The target was the bacterial antitoxin HigA-2: MTRKKRNSRILQEVHEMASDLHRIGLIDKRRMREFDALCHLDVHEMPPQKIKSLRQQARVSQAVFAALLNTSVSTVQKWEIGDKKPSGPSLKLLNLIERKGLEAVL

The starting binder was a nanobody: QVQLQESGGGLVQPGGSLRLSCAASGDKPSFSNSGWYRQSPGKQRELVATIIPGGRKLHVYSVKGRFTISRENAKNAWYLQMNSLKPEDTGVYYCHAFLEGDKESWGQGTQVTVSS

In silico complex, binder last:
Amino acid sequence: MTRKKRNSRILQEVHEMASDLHRIGLIDKRRMREFDALCHLDVHEMPPQKIKSLRQQARVSQAVFAALLNTSVSTVQKWEIGDKKPSGPSLKLLNLIERKGLEAVL
Amino acid sequence: QVQLQESGGGLVQPGGSLRLSCAASGDKPSFSNSGWYRQSPGKQRELVATIIPGGRKLHVYSVKGRFTISRENAKNAWYLQMNSLKPEDTGVYYCHAFLEGDKESWGQGTQVTVSS
Repeated sequence: MTRKKRNSRILQEVHEMASDLHRIGLIDKRRMREFDALCHLDVHEMPPQKIKSLRQQARVSQAVFAALLNTSVSTVQKWEIGDKKPSGPSLKLLNLIERKGLEAVL
Repeated sequence: QVQLQESGGGLVQPGGSLRLSCAASGDKPSFSNSGWYRQSPGKQRELVATIIPGGRKLHVYSVKGRFTISRENAKNAWYLQMNSLKPEDTGVYYCHAFLEGDKESWGQGTQVTVSS
């Protein structure tokens, strides 16, 4: 039995186990949040300038960005000028792109 | 200045195929997106497929498995192979390029009609 490499894979393996243990009540909520923070993003609000910057760094049009985020072009336009705030699934996807790049939503 | 010219549209029966071509002319520009949009009667223009930076292809769900976008860099051209065409694919198809500085270029549109 080998219990070796706890380096780059520990977060993946431990998070899968922690999620199972949390689901059945063996790990409390605080411990699960620690694993989530280590393995997943905390979702925060995204200001208009940051949203535009993410899209420009990915070098895609607003229409393509909207398609990748499963939203309308009008919505992306409004986000970038501050007339609308992203929320729900869109906000999560934007945070994922910020943390891991456009590849994370392809 | 960049100009885009579509070709390959026409009338086809359901289940048929068409191949659209887009040729870019002018100074050899660097495109970050090369794509296709369509506008059905009474609807807004919508993305169909695009090639994004890194060469990845994005197809919208309604055409996945039936349409394939491709690009020939040497000819500064890209294509949309449309197979298993349905009446709901009827519309004007526009080629599109996204340029540096958030600039865009559009073709004039080519009619695709899928009818019995």

The site centred on a short target loop, Arg59, Val60 and Ser61, and its flanking helices. On one side lay polar Arg55 and Gln56, met by the binder's CDR3. On the other, Ala63, Val64, Leu68 and Leu106 formed a nonpolar surface covered by CDR2 and the framework, while CDR1 reached the loop itself. Residues are numbered sequentially along each chain, not by an antibody scheme. All structures and binding changes described here were computed, not observed in experiments.

The first mutant changed binder threonine 50 to arginine and aspartate 102 to valine. Thr50 had rested on target Val64, while Asp102 had formed a salt bridge with Arg55 and a hydrogen bond with Gln56. The pair was predicted to be strongly deleterious. No reliable pose emerged, perhaps because a bulky cation faced a nonpolar surface while an ion pair was lost.

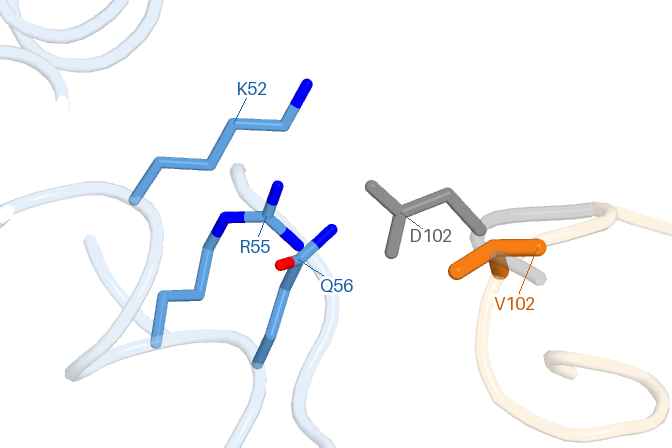
Aspartate 102 to valine, overlaid on the earlier pose near Arg55 and Gln56, with the old side chain gray, the new one orange and target residues blue. Here and below, any dashes link polar atoms that lie close in one sampled model; a bond that most other predictions lack is treated as absent in the text.

Proline 53 to serine was paired with aspartate 102 to asparagine, altering the binder's contacts with target Arg59 and with Arg55 and Gln56, respectively. A large predicted loss followed, with no dependable structure. Asparagine keeps aspartate's shape without its charge, which may have mattered, although the serine could also have contributed.

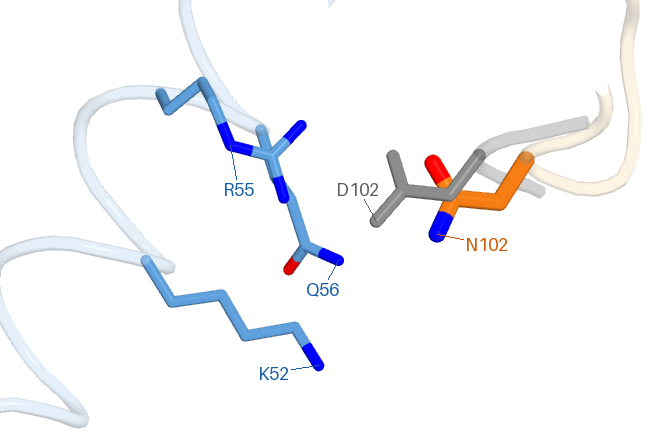
Aspartate 102 to asparagine, overlaid on the earlier pose near target Arg55 and Gln56.

Within CDR2, proline 53 to glycine, arginine 56 to isoleucine and leucine 58 to alanine came together. The old residues had touched target Arg59, Leu106 and Leu68, respectively, and Arg56 had also paired with target Glu103. Affinity was expected to fall sharply. The binder could not be placed with confidence, possibly because the loop gave up packing, charge and rigidity at once.

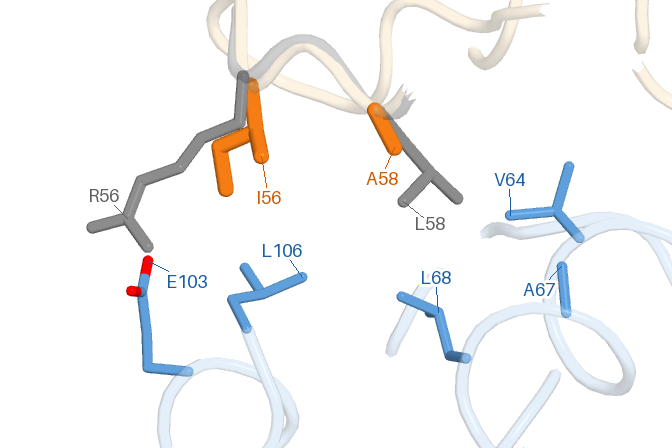
Arginine 56 to isoleucine and leucine 58 to alanine, overlaid on the earlier pose near target Leu68, Glu103 and Leu106.

Glycine 55 to aspartate accompanied phenylalanine 98 to glutamine. Gly55 had no consistent partner, whereas Phe98 had covered target Arg59, Val60 and Ser61. This mutant was predicted to weaken binding. Its pose was uncertain, and loss of the ring was a plausible but unisolated cause.

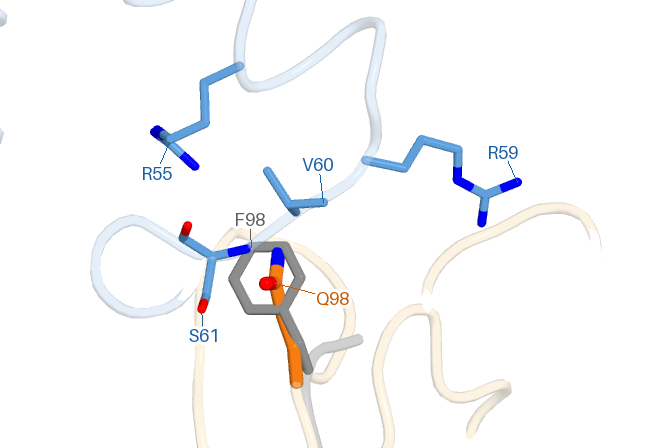
Phenylalanine 98 to glutamine beside target Arg59, Val60 and Ser61.

Threonine 50 to tryptophan enlarged the side chain facing target Val64. The substitution was predicted to be deleterious and gave no clear binding geometry. Since tryptophan generally suits nonpolar surfaces, lack of room was the likelier difficulty.

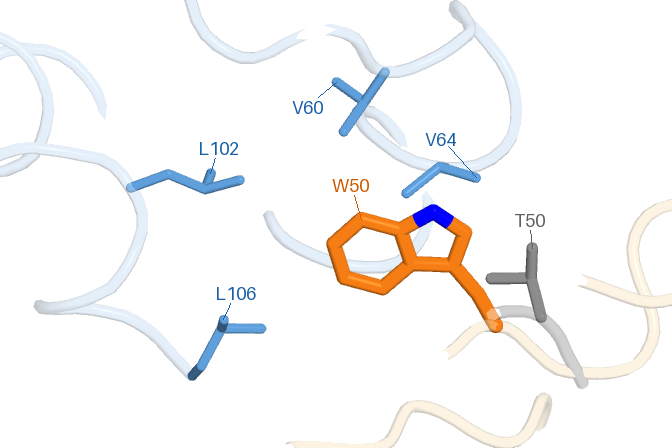
Threonine 50 to tryptophan near target Val60, Val64 and Leu106.

Phenylalanine 98 to tyrosine added a hydroxyl to the ring lying across the target loop. It was expected to enhance affinity, and this mutant became the working design. The ring kept its partners, while binder Tyr37 gained a hydrogen bond to target Ser61 and binder Asn33 lost one to the Arg59 backbone. Tyrosine may have suited the polar surroundings while preserving aromatic packing.

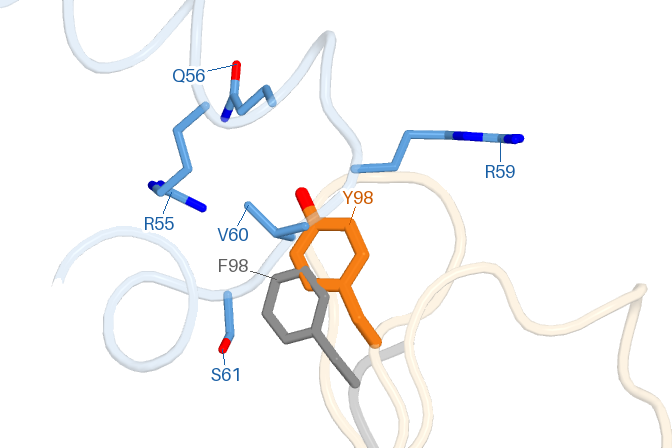
Phenylalanine 98 to tyrosine beside target Arg55, Arg59, Val60 and Ser61.

Serine 32 to alanine and threonine 50 to serine followed. Ser32 had touched target Arg59 and hydrogen-bonded to its backbone, and Thr50 had met Val64. The result was a predicted gain, and both substitutions joined the working design. The smaller residues only grazed their partners, but binder Leu47 now reached target Ala63. Trimming may have let the surfaces settle together, though neither substitution was tested alone.

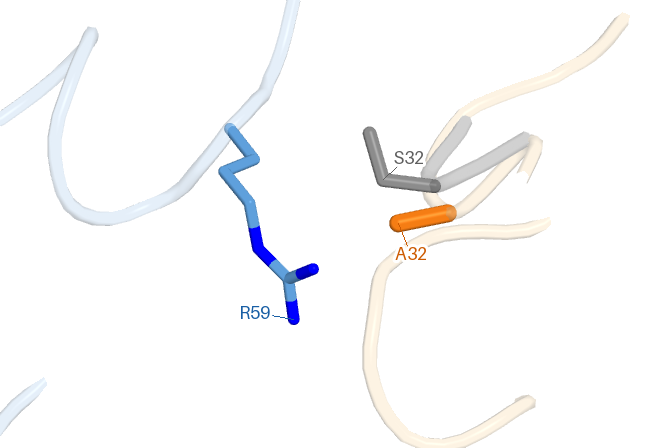
Serine 32 to alanine beside target Arg59.

The next mutant combined proline 53 to glutamate, aspartate 102 to asparagine and glutamate 104 to tyrosine. Pro53 had lain against target Arg59 and Val60, Asp102 had held Arg55 and Gln56, and Glu104 had brushed Ser61. Binding was predicted to weaken greatly. Binder Glu53 and Glu100 both formed salt bridges with target Arg59, and Tyr104 leaned on Ser61, but Asn102 retained only packing against Gln56. The new ion pairs apparently could not replace what had been removed.

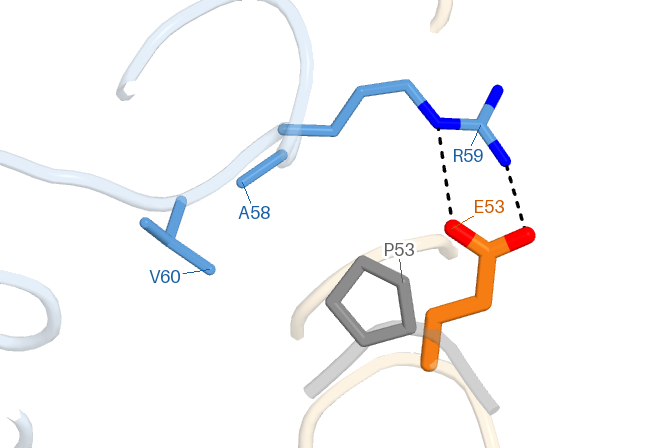
Proline 53 to glutamate near target Ala58, Arg59 and Val60.

Alanine 32 to asparagine lengthened a residue that had scarcely reached target Arg59. It was expected to reduce affinity. Asn32 contacted Arg59, and binder Asn33 and Tyr98 gained hydrogen bonds to the Arg59 backbone and Arg55, respectively. However, Asn33 left target Val60 and Tyr37 lost its bond to Ser61, which may have outweighed the additions.

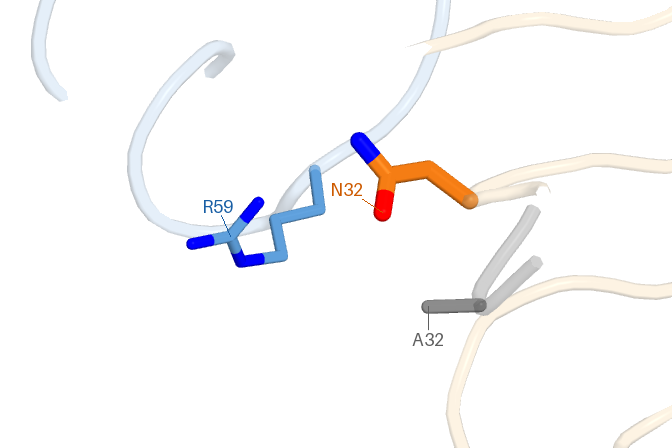
Alanine 32 to asparagine beside target Arg59.

Alanine 32 to tyrosine, leucine 58 to phenylalanine and aspartate 102 to isoleucine were introduced together. Ala32 had lightly touched target Arg59, Leu58 had skimmed Val64, Ala67 and Leu68, and Asp102 had engaged Arg55 and Gln56. The predicted loss was large, and the pose was unresolved. Added bulk and the missing salt bridge were both possible causes.

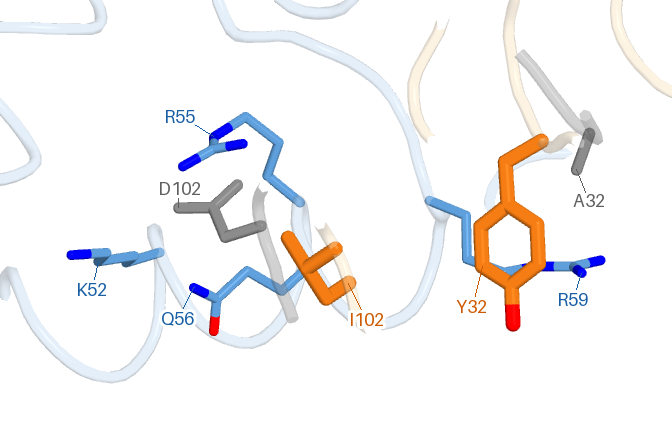
Aspartate 102 to isoleucine and alanine 32 to tyrosine, overlaid on the earlier pose near target Arg55, Gln56 and Arg59.

Tyrosine 98 to phenylalanine restored the original ring over target Arg59, Val60 and Ser61. The reversal was predicted to be strongly deleterious. The ring's contacts persisted, and target Arg59 even gained packing from binder Ala32 and a salt bridge from Glu100. The hydroxyl again appeared to matter, although these contacts did not explain why.

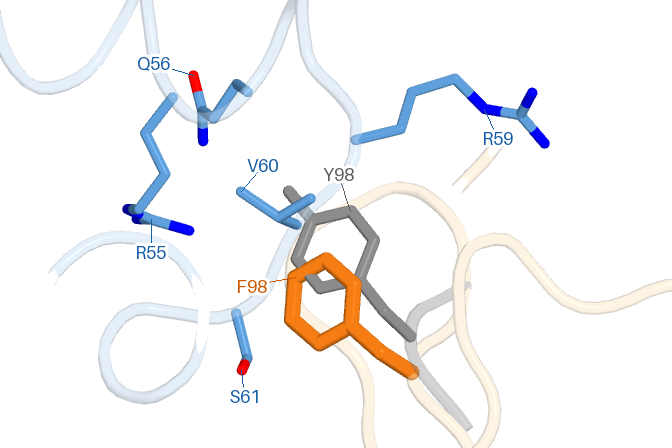
Tyrosine 98 to phenylalanine beside target Arg55, Arg59, Val60 and Ser61.

Proline 53 to aspartate and tyrosine 98 to threonine replaced two residues that had both rested on target Arg59 and Val60. Together they were expected to reduce affinity greatly. No trustworthy pose was found; threonine probably covered less of the loop, but the aspartate's share was unknown.

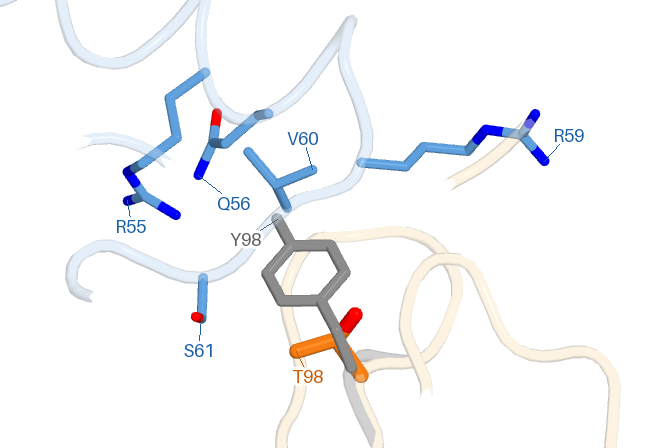
Tyrosine 98 to threonine, overlaid on the earlier pose near target Arg59, Val60 and Ser61.

Tyrosine 98 to valine exchanged the ring spanning the target loop for a short, branched group. This brought a predicted loss. Val98 reached only Ser61, while binder Ala32 settled against target Arg59. Reduced coverage may have contributed, but could not be the whole explanation, since phenylalanine had kept that coverage and fared worse.

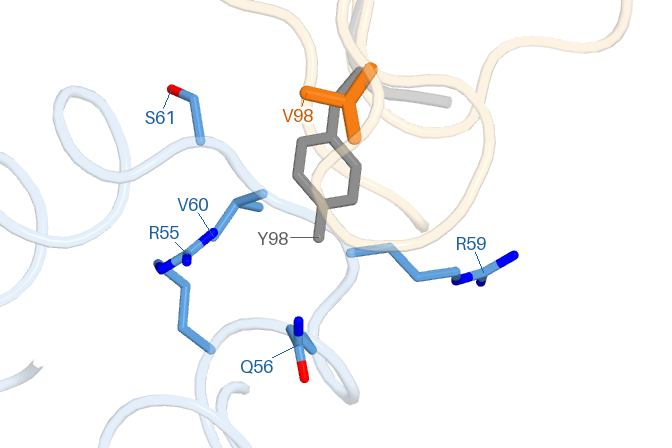
Tyrosine 98 to valine beside target Arg59, Val60 and Ser61.

Another mutant carried isoleucine 52 to glutamate, proline 53 to leucine and tyrosine 98 to leucine. Ile52 had nestled among target Val60, Leu68 and Leu106, and the other two had lain on the central loop. The combination was predicted to weaken binding severely and yielded no settled geometry. A carboxylate in a nonpolar patch was one likely cost, and removal of the tyrosine another.

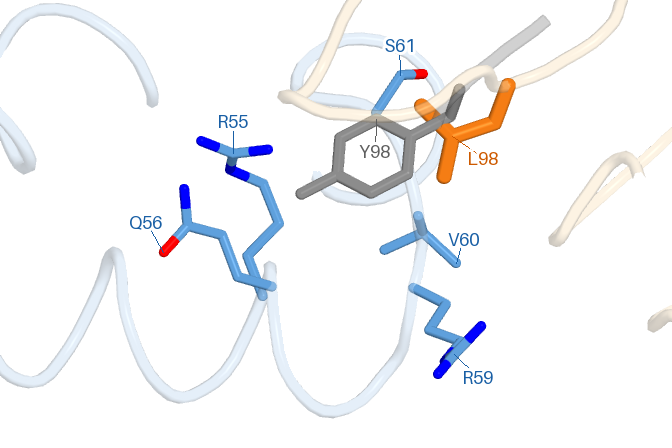
Tyrosine 98 to leucine beside target Arg59, Val60 and Ser61.

Tyrosine 98 to lysine and aspartate 102 to tryptophan altered the CDR3 contacts with the target loop and with Arg55 and Gln56. A large loss was predicted, without a credible pose. Adding a positive charge while removing a negative one probably suited this arginine-bearing surface poorly.

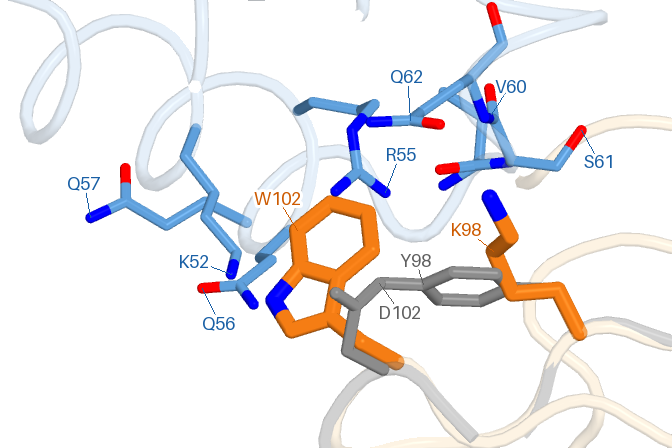
Tyrosine 98 to lysine and aspartate 102 to tryptophan, overlaid on the earlier pose near target Arg55, Gln56 and Ser61.

Proline 53 to alanine removed the ring that had touched target Arg59 and Val60. It was predicted to be neutral and was not retained. Ala53 made only slight contact with Arg59, while binder Ala32 packed against that arginine. Proline's own packing therefore seemed dispensable.

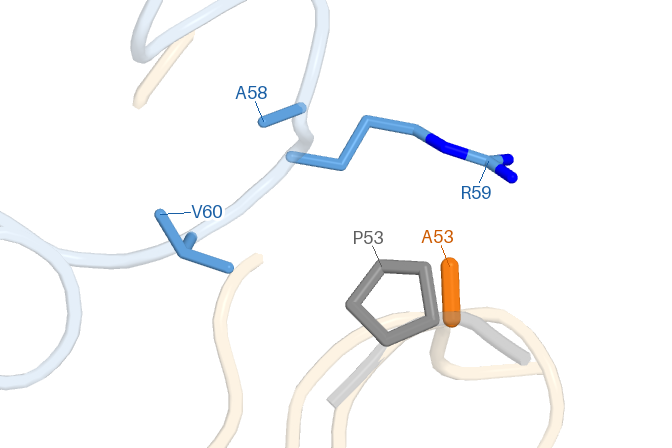
Proline 53 to alanine near target Ala58, Arg59 and Val60.

Serine 50 to arginine placed a long cation where the binder had just grazed target Val64. The substitution was expected to reduce affinity sharply, and the complex was poorly defined. Together with the tryptophan result, this suggested a position with room only for small residues.

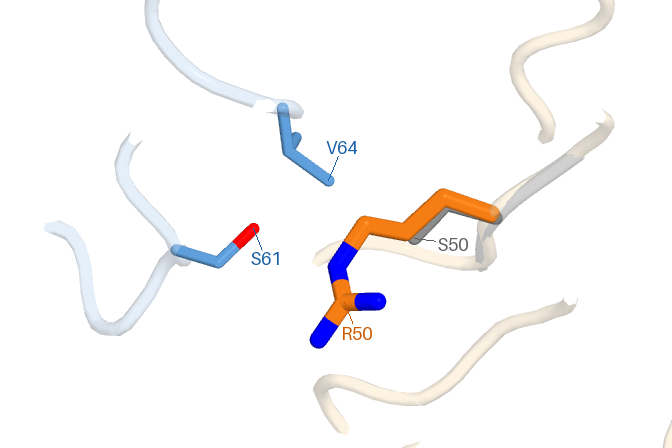
Serine 50 to arginine, overlaid on the earlier pose near target Ser61 and Val64.

Proline 53 to glycine, tyrosine 98 to glycine and aspartate 102 to proline replaced two contacts with the target loop and the link to Arg55 and Gln56. The mutant was predicted to be neutral, and the working design stayed unchanged. The binder had shifted: Gly53 made a backbone-to-backbone hydrogen bond with target Arg59, Gly98 brushed Ser61, and Pro102 met Gln77. Binder Asn33 gained a hydrogen bond to Ser61 and packing on Ser61 and Val64, while framework contacts with Ser61 and Ala63 were lost. The new arrangement apparently compensated, so the result said little about these side chains in the original pose.

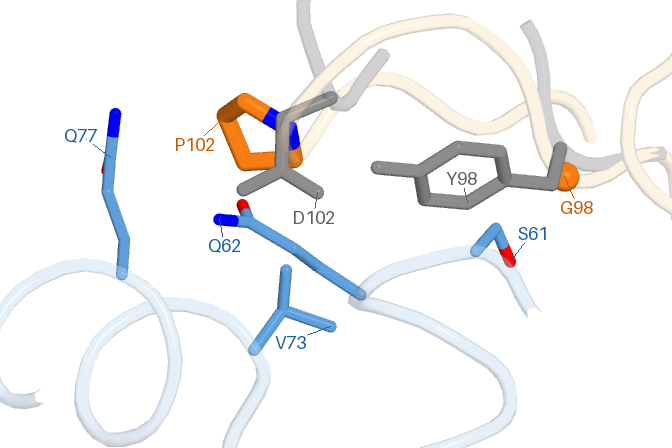
Aspartate 102 to proline and tyrosine 98 to glycine near target Ser61 and Gln77, with the old binder overlaid on the new pose.

Alanine 32 to asparagine, asparagine 33 to glutamate and arginine 56 to isoleucine were then combined. Ala32 had skimmed target Arg59, Asn33 had touched Val60 and bonded to the Ser61 backbone, and Arg56 had rested on Leu106. The mutant was predicted to strengthen binding and became the working design. Glu33 hydrogen-bonded to both the backbone and side chain of Ser61 and packed against Val60, Ser61 and Val64. Asn32 met Arg59, Ile56 kept the Leu106 contact, and Tyr98 gained a hydrogen bond to Arg55. Binder Ile52 left Val60 and Leu106 to join Leu58 on Val64, and Tyr37 lost its bond to Ser61. Because Asn32 alone had been unfavourable, the gain probably depended on one or both companions, whose effects were not separated.

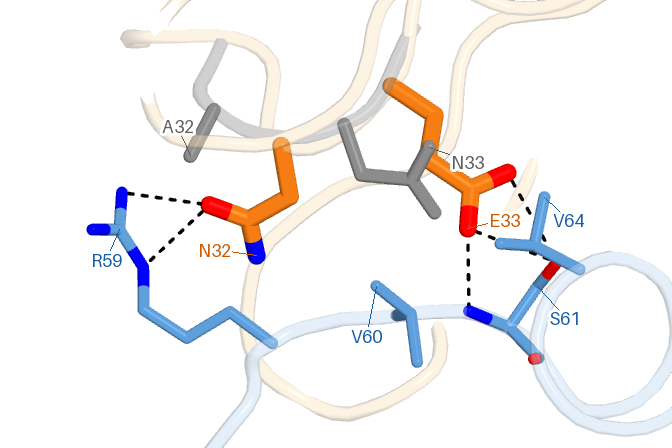
Asparagine 33 to glutamate and alanine 32 to asparagine beside target Arg59, Val60, Ser61 and Val64.

This was the best design overall, with a confidently modelled interface and a large predicted gain over the start. It carried Asn32, Glu33, Ser50, Ile56 and Tyr98: QVQLQESGGGLVQPGGSLRLSCAASGDKPSFNESGWYRQSPGKQRELVASIIPGGIKLHVYSVKGRFTISRENAKNAWYLQMNSLKPEDTGVYYCHAYLEGDKESWGQGTQVTVSS

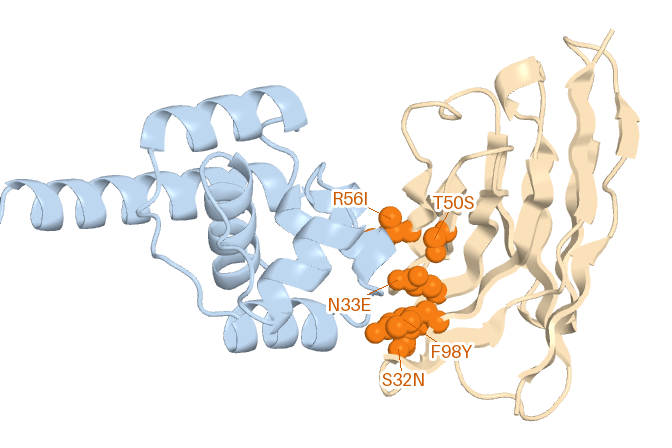
The final complex, with the target pale blue, the binder pale orange and side chains that differ from the start as orange spheres.

For this target, the predictions favoured a binder that held the Arg59 to Ser61 loop and matched the chemistry on either side. The clearest preference was for tyrosine at binder position 98, with both its ring and its hydroxyl. Aspartate at 102 suited target Arg55 and Gln56: it was never replaced alone, but every mutant lacking it brought a large predicted loss, except the one that adopted a shifted pose. A hydrogen-bonding residue at 33, glutamate in the best combination, engaged target Ser61.

On the nonpolar side, the predictions favoured a small residue at binder position 50, with Tyr37, Leu47, Ile52, Ile56 and Leu58 covering target Ala63, Val64, Leu68 and Leu106. Position 53 tolerated alanine, and the choice at 32 appeared to depend on the accompanying substitutions. The changes to avoid were bulk at 50, loss of the tyrosine at 98 or the acid at 102 within this pose, and, less certainly, a charge at 52. Extra contacts with target Arg59 were not in themselves enough for a predicted gain.